Mutating a minibinder against a Bacteroidota GAF domain protein

The starting design is a helical minibinder of 94 residues, and it has no reliably predicted position on its target, a GAF domain-containing protein from a Bacteroidota bacterium. Every structure and binding effect described here is computed, not measured.

Target: MSEFTGDLLESLDLQLLETDVKTMLDSEKNLEEVLNEILSWIEYRSRNNILSSILLYNNETTQLFVGAAPSLPERYSNAISGNKAGPAAGSCGTAAFNRKQVIVEDIATDPLWKDYKSYALVEGLHSCWSTPIFNTKGELLGTFALYYTEARKPTDHDLELIEEIVEVTASAIETREKDFKNMVKL

Starting design: GLSPKDESLYRDVEQKMQFMEVYLANAFKQHGGGEEVAEEMEKFEKKSEEFMKEIREILEDEELSDEEKQERIEEKMEEKFEEVDKIYRKIRAL

Predicted complex (target, then binder):
Amino acid sequence: MSEFTGDLLESLDLQLLETDVKTMLDSEKNLEEVLNEILSWIEYRSRNNILSSILLYNNETTQLFVGAAPSLPERYSNAISGNKAGPAAGSCGTAAFNRKQVIVEDIATDPLWKDYKSYALVEGLHSCWSTPIFNTKGELLGTFALYYTEARKPTDHDLELIEEIVEVTASAIETREKDFKNMVKL
Amino acid sequence: GLSPKDESLYRDVEQKMQFMEVYLANAFKQHGGGEEVAEEMEKFEKKSEEFMKEIREILEDEELSDEEKQERIEEKMEEKFEEVDKIYRKIRAL
């Protein structure tokens, strides 16, 4: 823990994660199981105490449903699951709406969280970076979000690892299309 | 008690221990591990209070510099990560 001001996602060997996920997909584990493994692994292996979520997108209703959020408080996860994407709908809802990464360095002051910040701040969540997940056709599948207990912006290294995590996640979702449709209520 | 810096470090360690418990619980739920692994996980969780007492003792030691405190805590955390990895490997081997 000697680098508390550097990369948030330090010390992750994503090759290990990719191998583990491939093994699970080969063994017929369902999508929910795979998504929870991805996030539990990231949270455990990171030197910083991050919390994470993968939300899955219903392209007919524009709703985002929690696919996995192993360490987020259940009351927070319940409050956000099923909400619609929109132009100022927190980090995840806005990332889905814009089809672009949303970096909220400080939830307490960011206008995208004006209507939502009380849910996060009461749980000690102070920053949130959300990245859209696309399939190979460029269609939105969901969002991958990182939360932290202090205001924080990503480094270039954080962004590189986020991209790799999103790629692994997209592959898992595409491999389990039936599970995905059930989880987003299609 | 602890200085603001030391209290922050204590809370960081405490939260990482909780993540280790979540990580193992998720792995066990998904992959199983039988009665032997369940006993190891229970022992890991029960030792968490003793571990946090050891962390507090390091932080309260007035003869240690901030650098020495951090080095000792990192050493103990490395031992904990190895313990978690051993349990995880047993879960995945089954």

Each round mutates the current lead, the best design so far, and is compared with it. Mutations are always in the binder.

Round 1. Following R92→Y, predicted binding to the target is reduced. The mutation trades a positive charge in helix 3 for an aromatic ring. Neither version has a dependable pose, so contacts cannot explain the drop. The starting design remains the current lead.

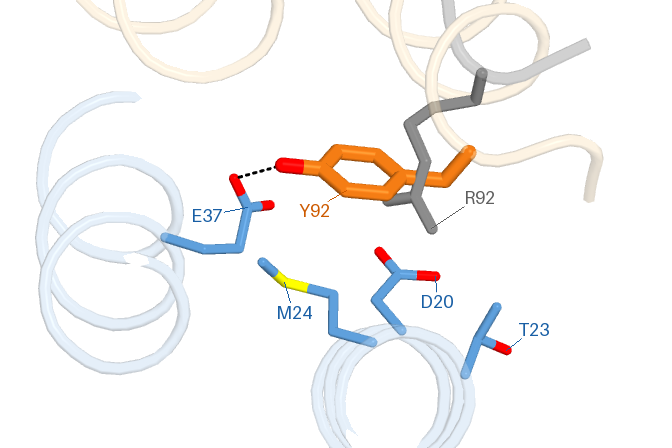
R92→Y with target D20, T23, M24 and E37, showing the old side chain in gray, the new one in orange and target residues in blue. The close-ups each come from a single predicted structure, whose polar contacts are dashed; the text follows the consensus of the predictions, so the two can differ.

Round 2. Once Q70→G is in place, the binder is expected to bind about as before. Glycine removes a polar side chain from helix 3 and usually makes a helix less stable, but no clear effect shows here. Placement stays uncertain, and Q70 is kept.

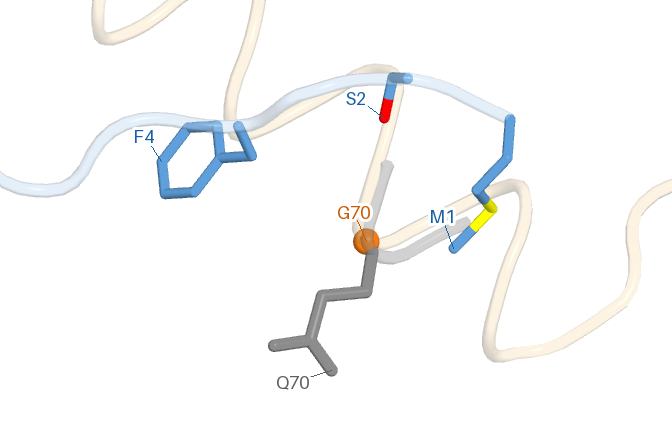
Q70→G with target M1, S2 and F4.

Round 3. For Y23→W, predicted affinity is lower than the current lead's. Tryptophan puts a larger ring system on helix 1 and lacks the tyrosine hydroxyl. With no settled pose for either design, the cause is open. Y23 stays.

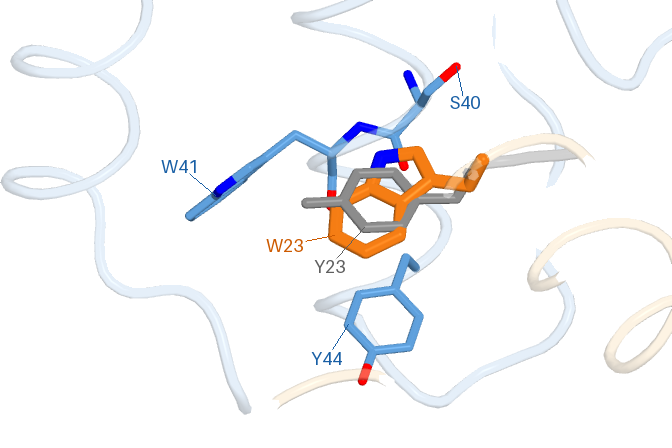
Y23→W with target S40, W41 and Y44.

Round 4. What Y23→R, M77→I and F81→V together do to predicted binding is reduce it. Helix 1 swaps a ring for a charge, and helix 3 gains two β-branched residues, which helices tend to disfavor. The pose is still unresolved and no single mutation can be blamed. All three are dropped.

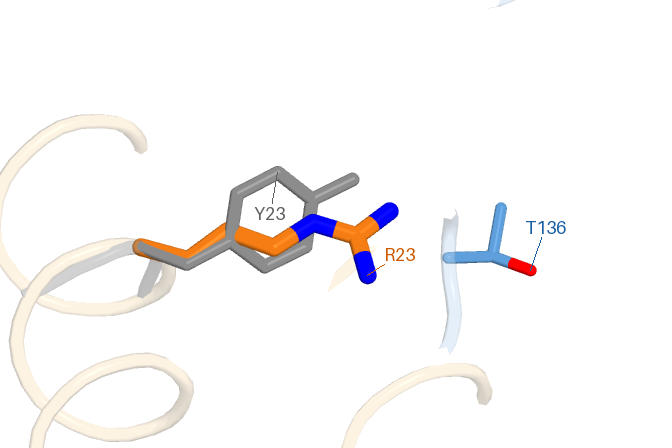
Y23→R with target T136, the old binder laid onto the new pose.

Round 5. Predicted binding with Q15→L improves. The binder now takes a credible pose, in which L15 on helix 1 rests against N49 in a target loop. Leucine favors helices and has no polar group to strip of water on burial, which may help this part of the binder settle. Q15→L is carried forward as the current lead.

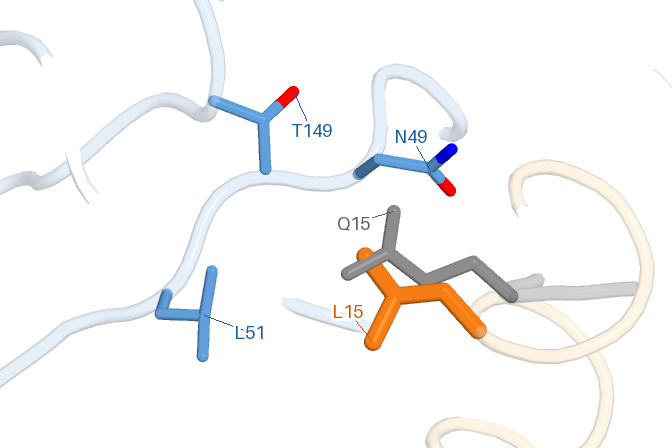
Q15→L with target N49, L51 and T149.

Round 6. V22→T probably makes a worse binder. In the current lead, V22 on helix 1 lies against the target's loop residue P70, while the variant cannot be placed reliably. Threonine is close to valine in shape but has a hydroxyl in place of a methyl, so the likely cost is polarity against the nonpolar proline ring. V22 stays.

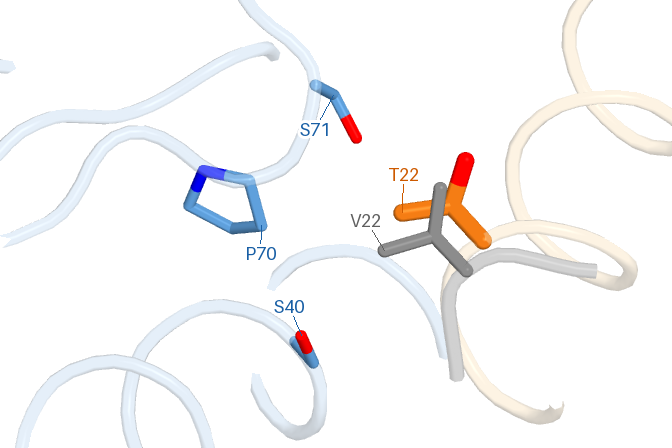
V22→T with target S40, P70 and S71.

Round 7. Following K16→R, V22→L and R92→Q, predicted binding is sharply reduced. Each replaces an interface residue: K16 touches and hydrogen-bonds to target N49, V22 meets target P70, and R92 forms a salt bridge with target D20. The variant has no defined pose. Bulkier side chains at 16 and 22 or the lost charge at 92 could be responsible, and this round cannot separate them. The set is discarded.

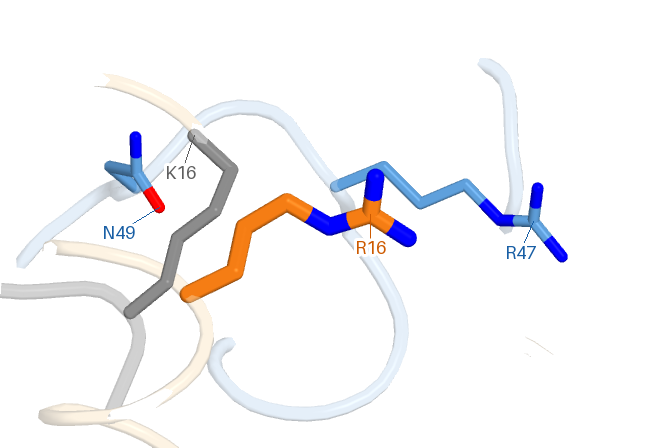
K16→R with target R47 and N49.

Round 8. Once L15→N is made, the binder is predicted to bind far more loosely. The leucine contact with target N49 goes, along with any trustworthy pose. Asparagine is near leucine in size but is polar and a poorer helix former. Since glutamine also left the binder unplaced, position 15 appears to prefer a nonpolar side chain. L15 stays.

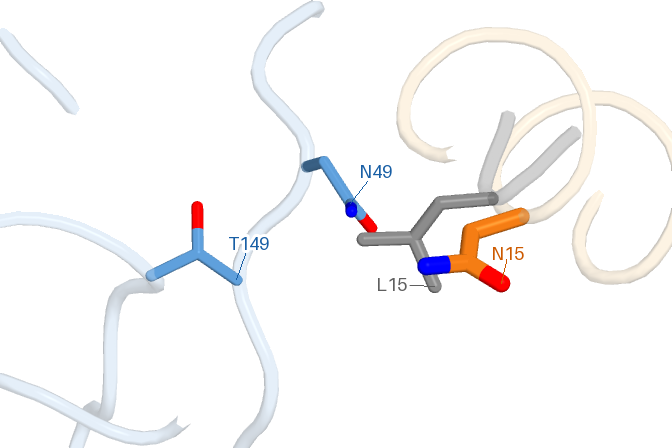
L15→N with target N49 and T149.

Round 9. With L15→K, M20→K and V84→S, modelled affinity is much lower. In the current lead, L15 leans on target N49, while M20 from helix 1 and V84 from helix 3 both press on target Y44. All three become charged or polar, and the binder loses its clear placement. Lost hydrophobic packing is a plausible cause, though each mutation's share is unknown. None is kept.

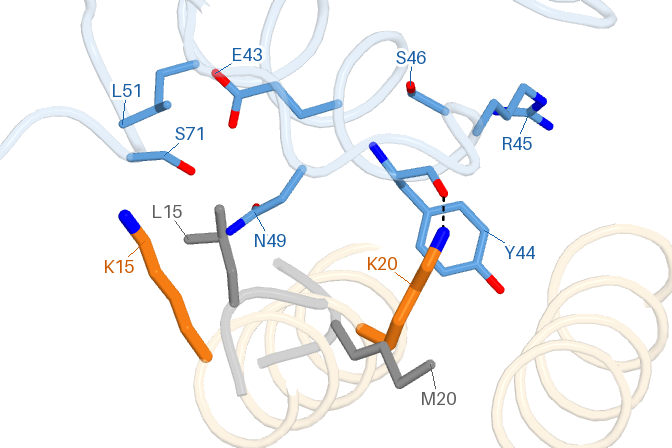
M20→K and L15→K with target E43, Y44, R45, S46, N49, L51 and S71.

Round 10. What D85→W does to predicted binding is weaken it greatly. D85 on helix 3 hydrogen-bonds to target Y44. Tryptophan cannot accept a hydrogen bond as a carboxylate does, and it needs much more room. Either could explain why the variant finds no convincing pose. D85 stays.

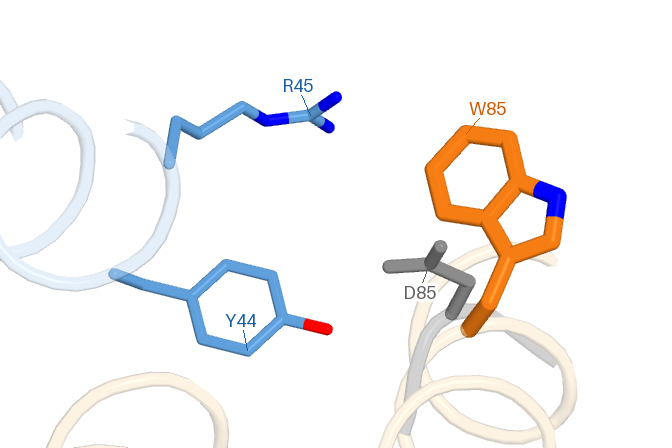
D85→W with target Y44 and R45, the variant laid onto the earlier design's pose.

Round 11. Predicted binding with Y23→F worsens. The binder's Y23 nestles against W41 and Y44 on a target helix and hydrogen-bonds to target R45. Phenylalanine keeps the ring and removes only the hydroxyl, yet the pose becomes uncertain. The hydroxyl therefore seems to matter, which also fits the earlier drop with tryptophan, although that came before any pose was established. Y23 stays.

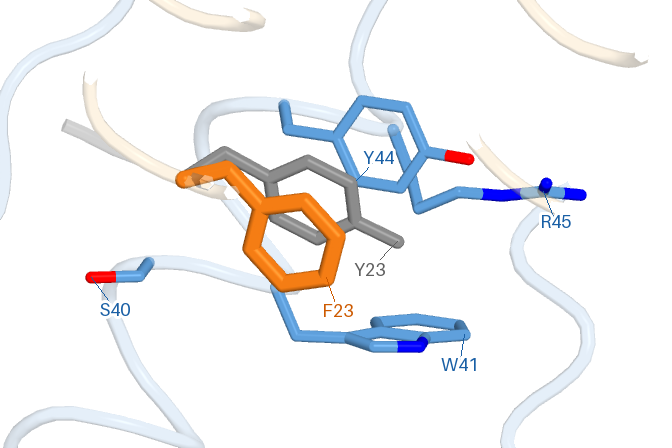
Y23→F with target S40, W41, Y44 and R45.

Round 12. N26→V probably makes a better binder. N26 on helix 1 touches target N36 and hydrogen-bonds to target E37 and S40. Valine gives up both bonds and sits against N36 and S40 instead. Hydrogen bonds at an interface often just replace bonds to water, so a compact nonpolar fit may be worth more here, even against a polar stretch of target helix. N26→V joins the current lead.

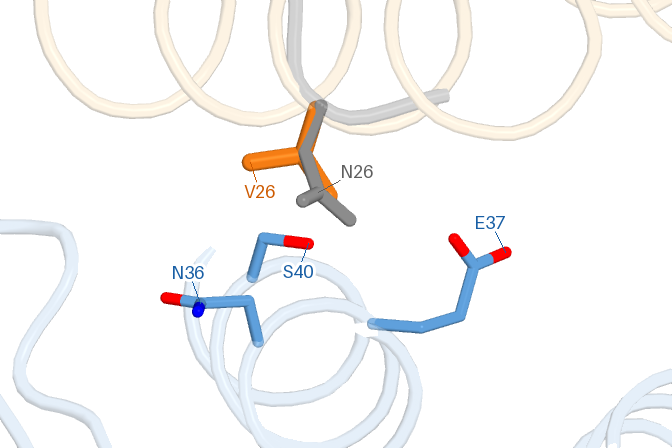
N26→V with target N36, E37 and S40.

Round 13. Following A27→D, predicted binding falls steeply. A27 on helix 1 only grazes target E37. Aspartate would bring a larger, negatively charged group next to that carboxylate, and repulsion is a likely reason the variant has no secure pose. A27 stays.

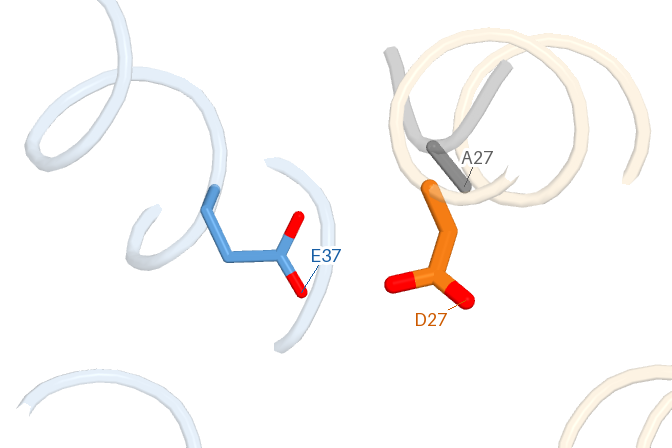
A27→D with target E37.

Round 14. Once Y88→R is introduced, the binder is expected to hold the target far more loosely. Y88 on helix 3 just brushes target E37, whereas R88 forms a salt bridge with it. Binder D85 also gains a bridge to target R45, while binder R92 loses its own to E37. These contacts do not account for so large a drop, and they show that new salt bridges need not mean better predicted binding. Y88 stays.

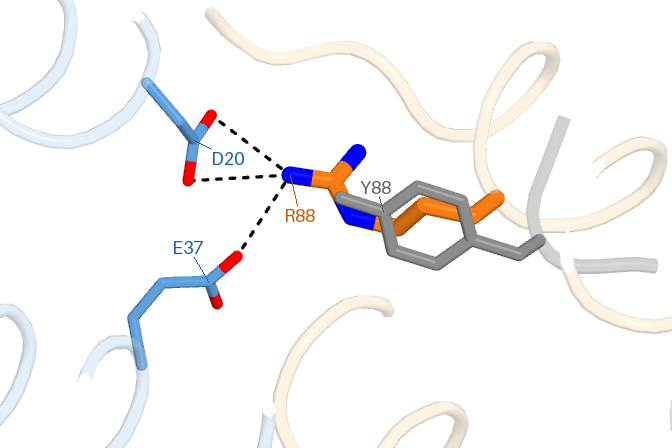
Y88→R with target D20 and E37.

Round 15. With S8→K, Q30→N and H31→R, all on helix 1, predicted affinity is higher. S8 has no lasting contact, but K8 lies against E150 in a target loop and forms a salt bridge with it. N30 keeps the glutamine's contacts, touching target M24 and E33 and making backbone hydrogen bonds with target K29 and E33, and adds a hydrogen bond to target E37. H31 only skims target M24 and E37, whereas R31 forms a salt bridge with E37, and binder R92 again loses its bridge there.

Better pairing with the target's acidic residues may explain the gain, but no one mutation can take the credit. All three enter the current lead.

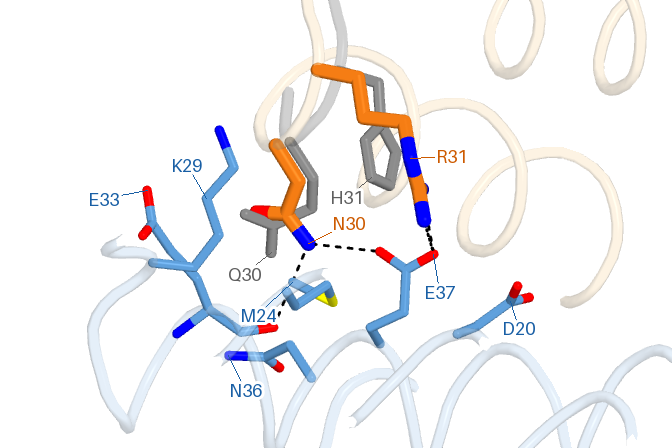
Q30→N and H31→R with target D20, M24, K29, E33, N36 and E37.

Round 16. What F19→I does to predicted binding is improve it. F19 on helix 1 contacts target E43, N49, I50, L51 and S71. Isoleucine keeps E43, N49 and L51, leaves I50 and S71, and reaches Y44. Elsewhere, binder K16 loses its hydrogen bond to target N49, and binder Q18 loses one to the backbone of target S71. The smaller, branched side chain may let the helix seat better near Y44, outweighing those losses. F19→I is carried forward.

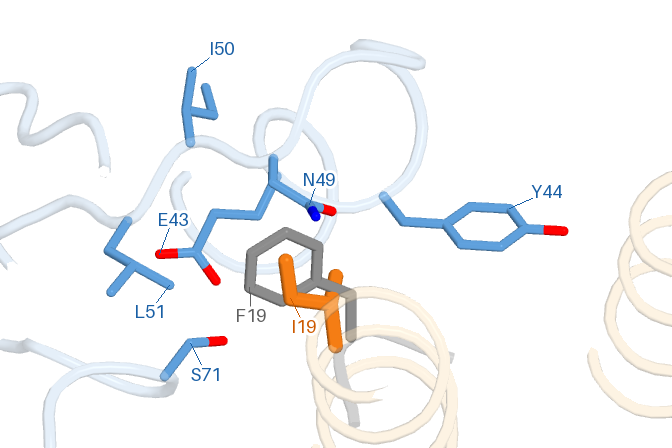
F19→I with target E43, Y44, N49, I50, L51 and S71.

The best design overall carries S8→K, Q15→L, F19→I, N26→V, Q30→N and H31→R. It is predicted to bind far better than the start, with a well-defined interface.

Final design: GLSPKDEKLYRDVELKMQIMEVYLAVAFKNRGGGEEVAEEMEKFEKKSEEFMKEIREILEDEELSDEEKQERIEEKMEEKFEEVDKIYRKIRAL

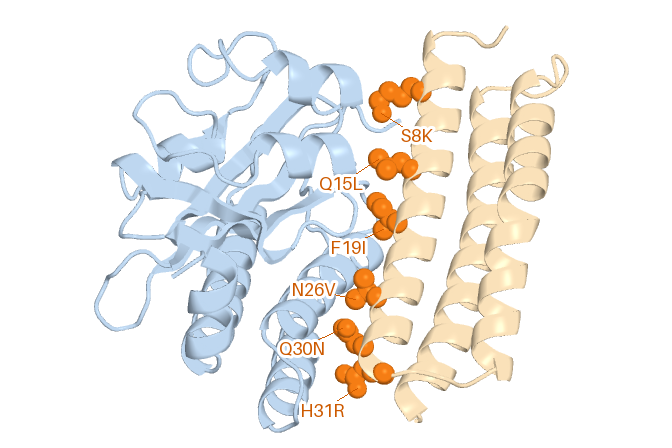
The whole final complex, with the target in pale blue, the binder in pale orange and side chains that differ from the start as orange spheres.

On this target, the predictions favor a binder that lays helix 1 along the surface and supports it with helix 3. Target Y44 is the hub: binder I19, M20, Y23, F81 and V84 pack around it, and D85 hydrogen-bonds to it. Modest nonpolar side chains suit the middle of helix 1, with L15 on target N49, I19 reaching target L51, V22 on target P70, and V26 on target N36 and S40. Position 23 favors tyrosine, whose ring meets target W41 and Y44 and whose hydroxyl probably supplies the bond to target R45.

Around this core, the favored design uses polar and complementary charged residues, though their individual contributions are untested. Binder K8 pairs with target E150, R31 with E37, E78 with R47 and R92 with D20. Binder D12 and K16 make backbone hydrogen bonds with the target loop at N49 and N48, and binder N30 bonds to target K29, E33 and E37.

The predictions argue against polar residues at binder positions 15 and 22, phenylalanine or tryptophan at 23, an acid at 27 beside target E37, tryptophan at 85, and arginine in place of Y88. They reward a side chain that fits its site more reliably than one that simply adds a hydrogen bond or salt bridge.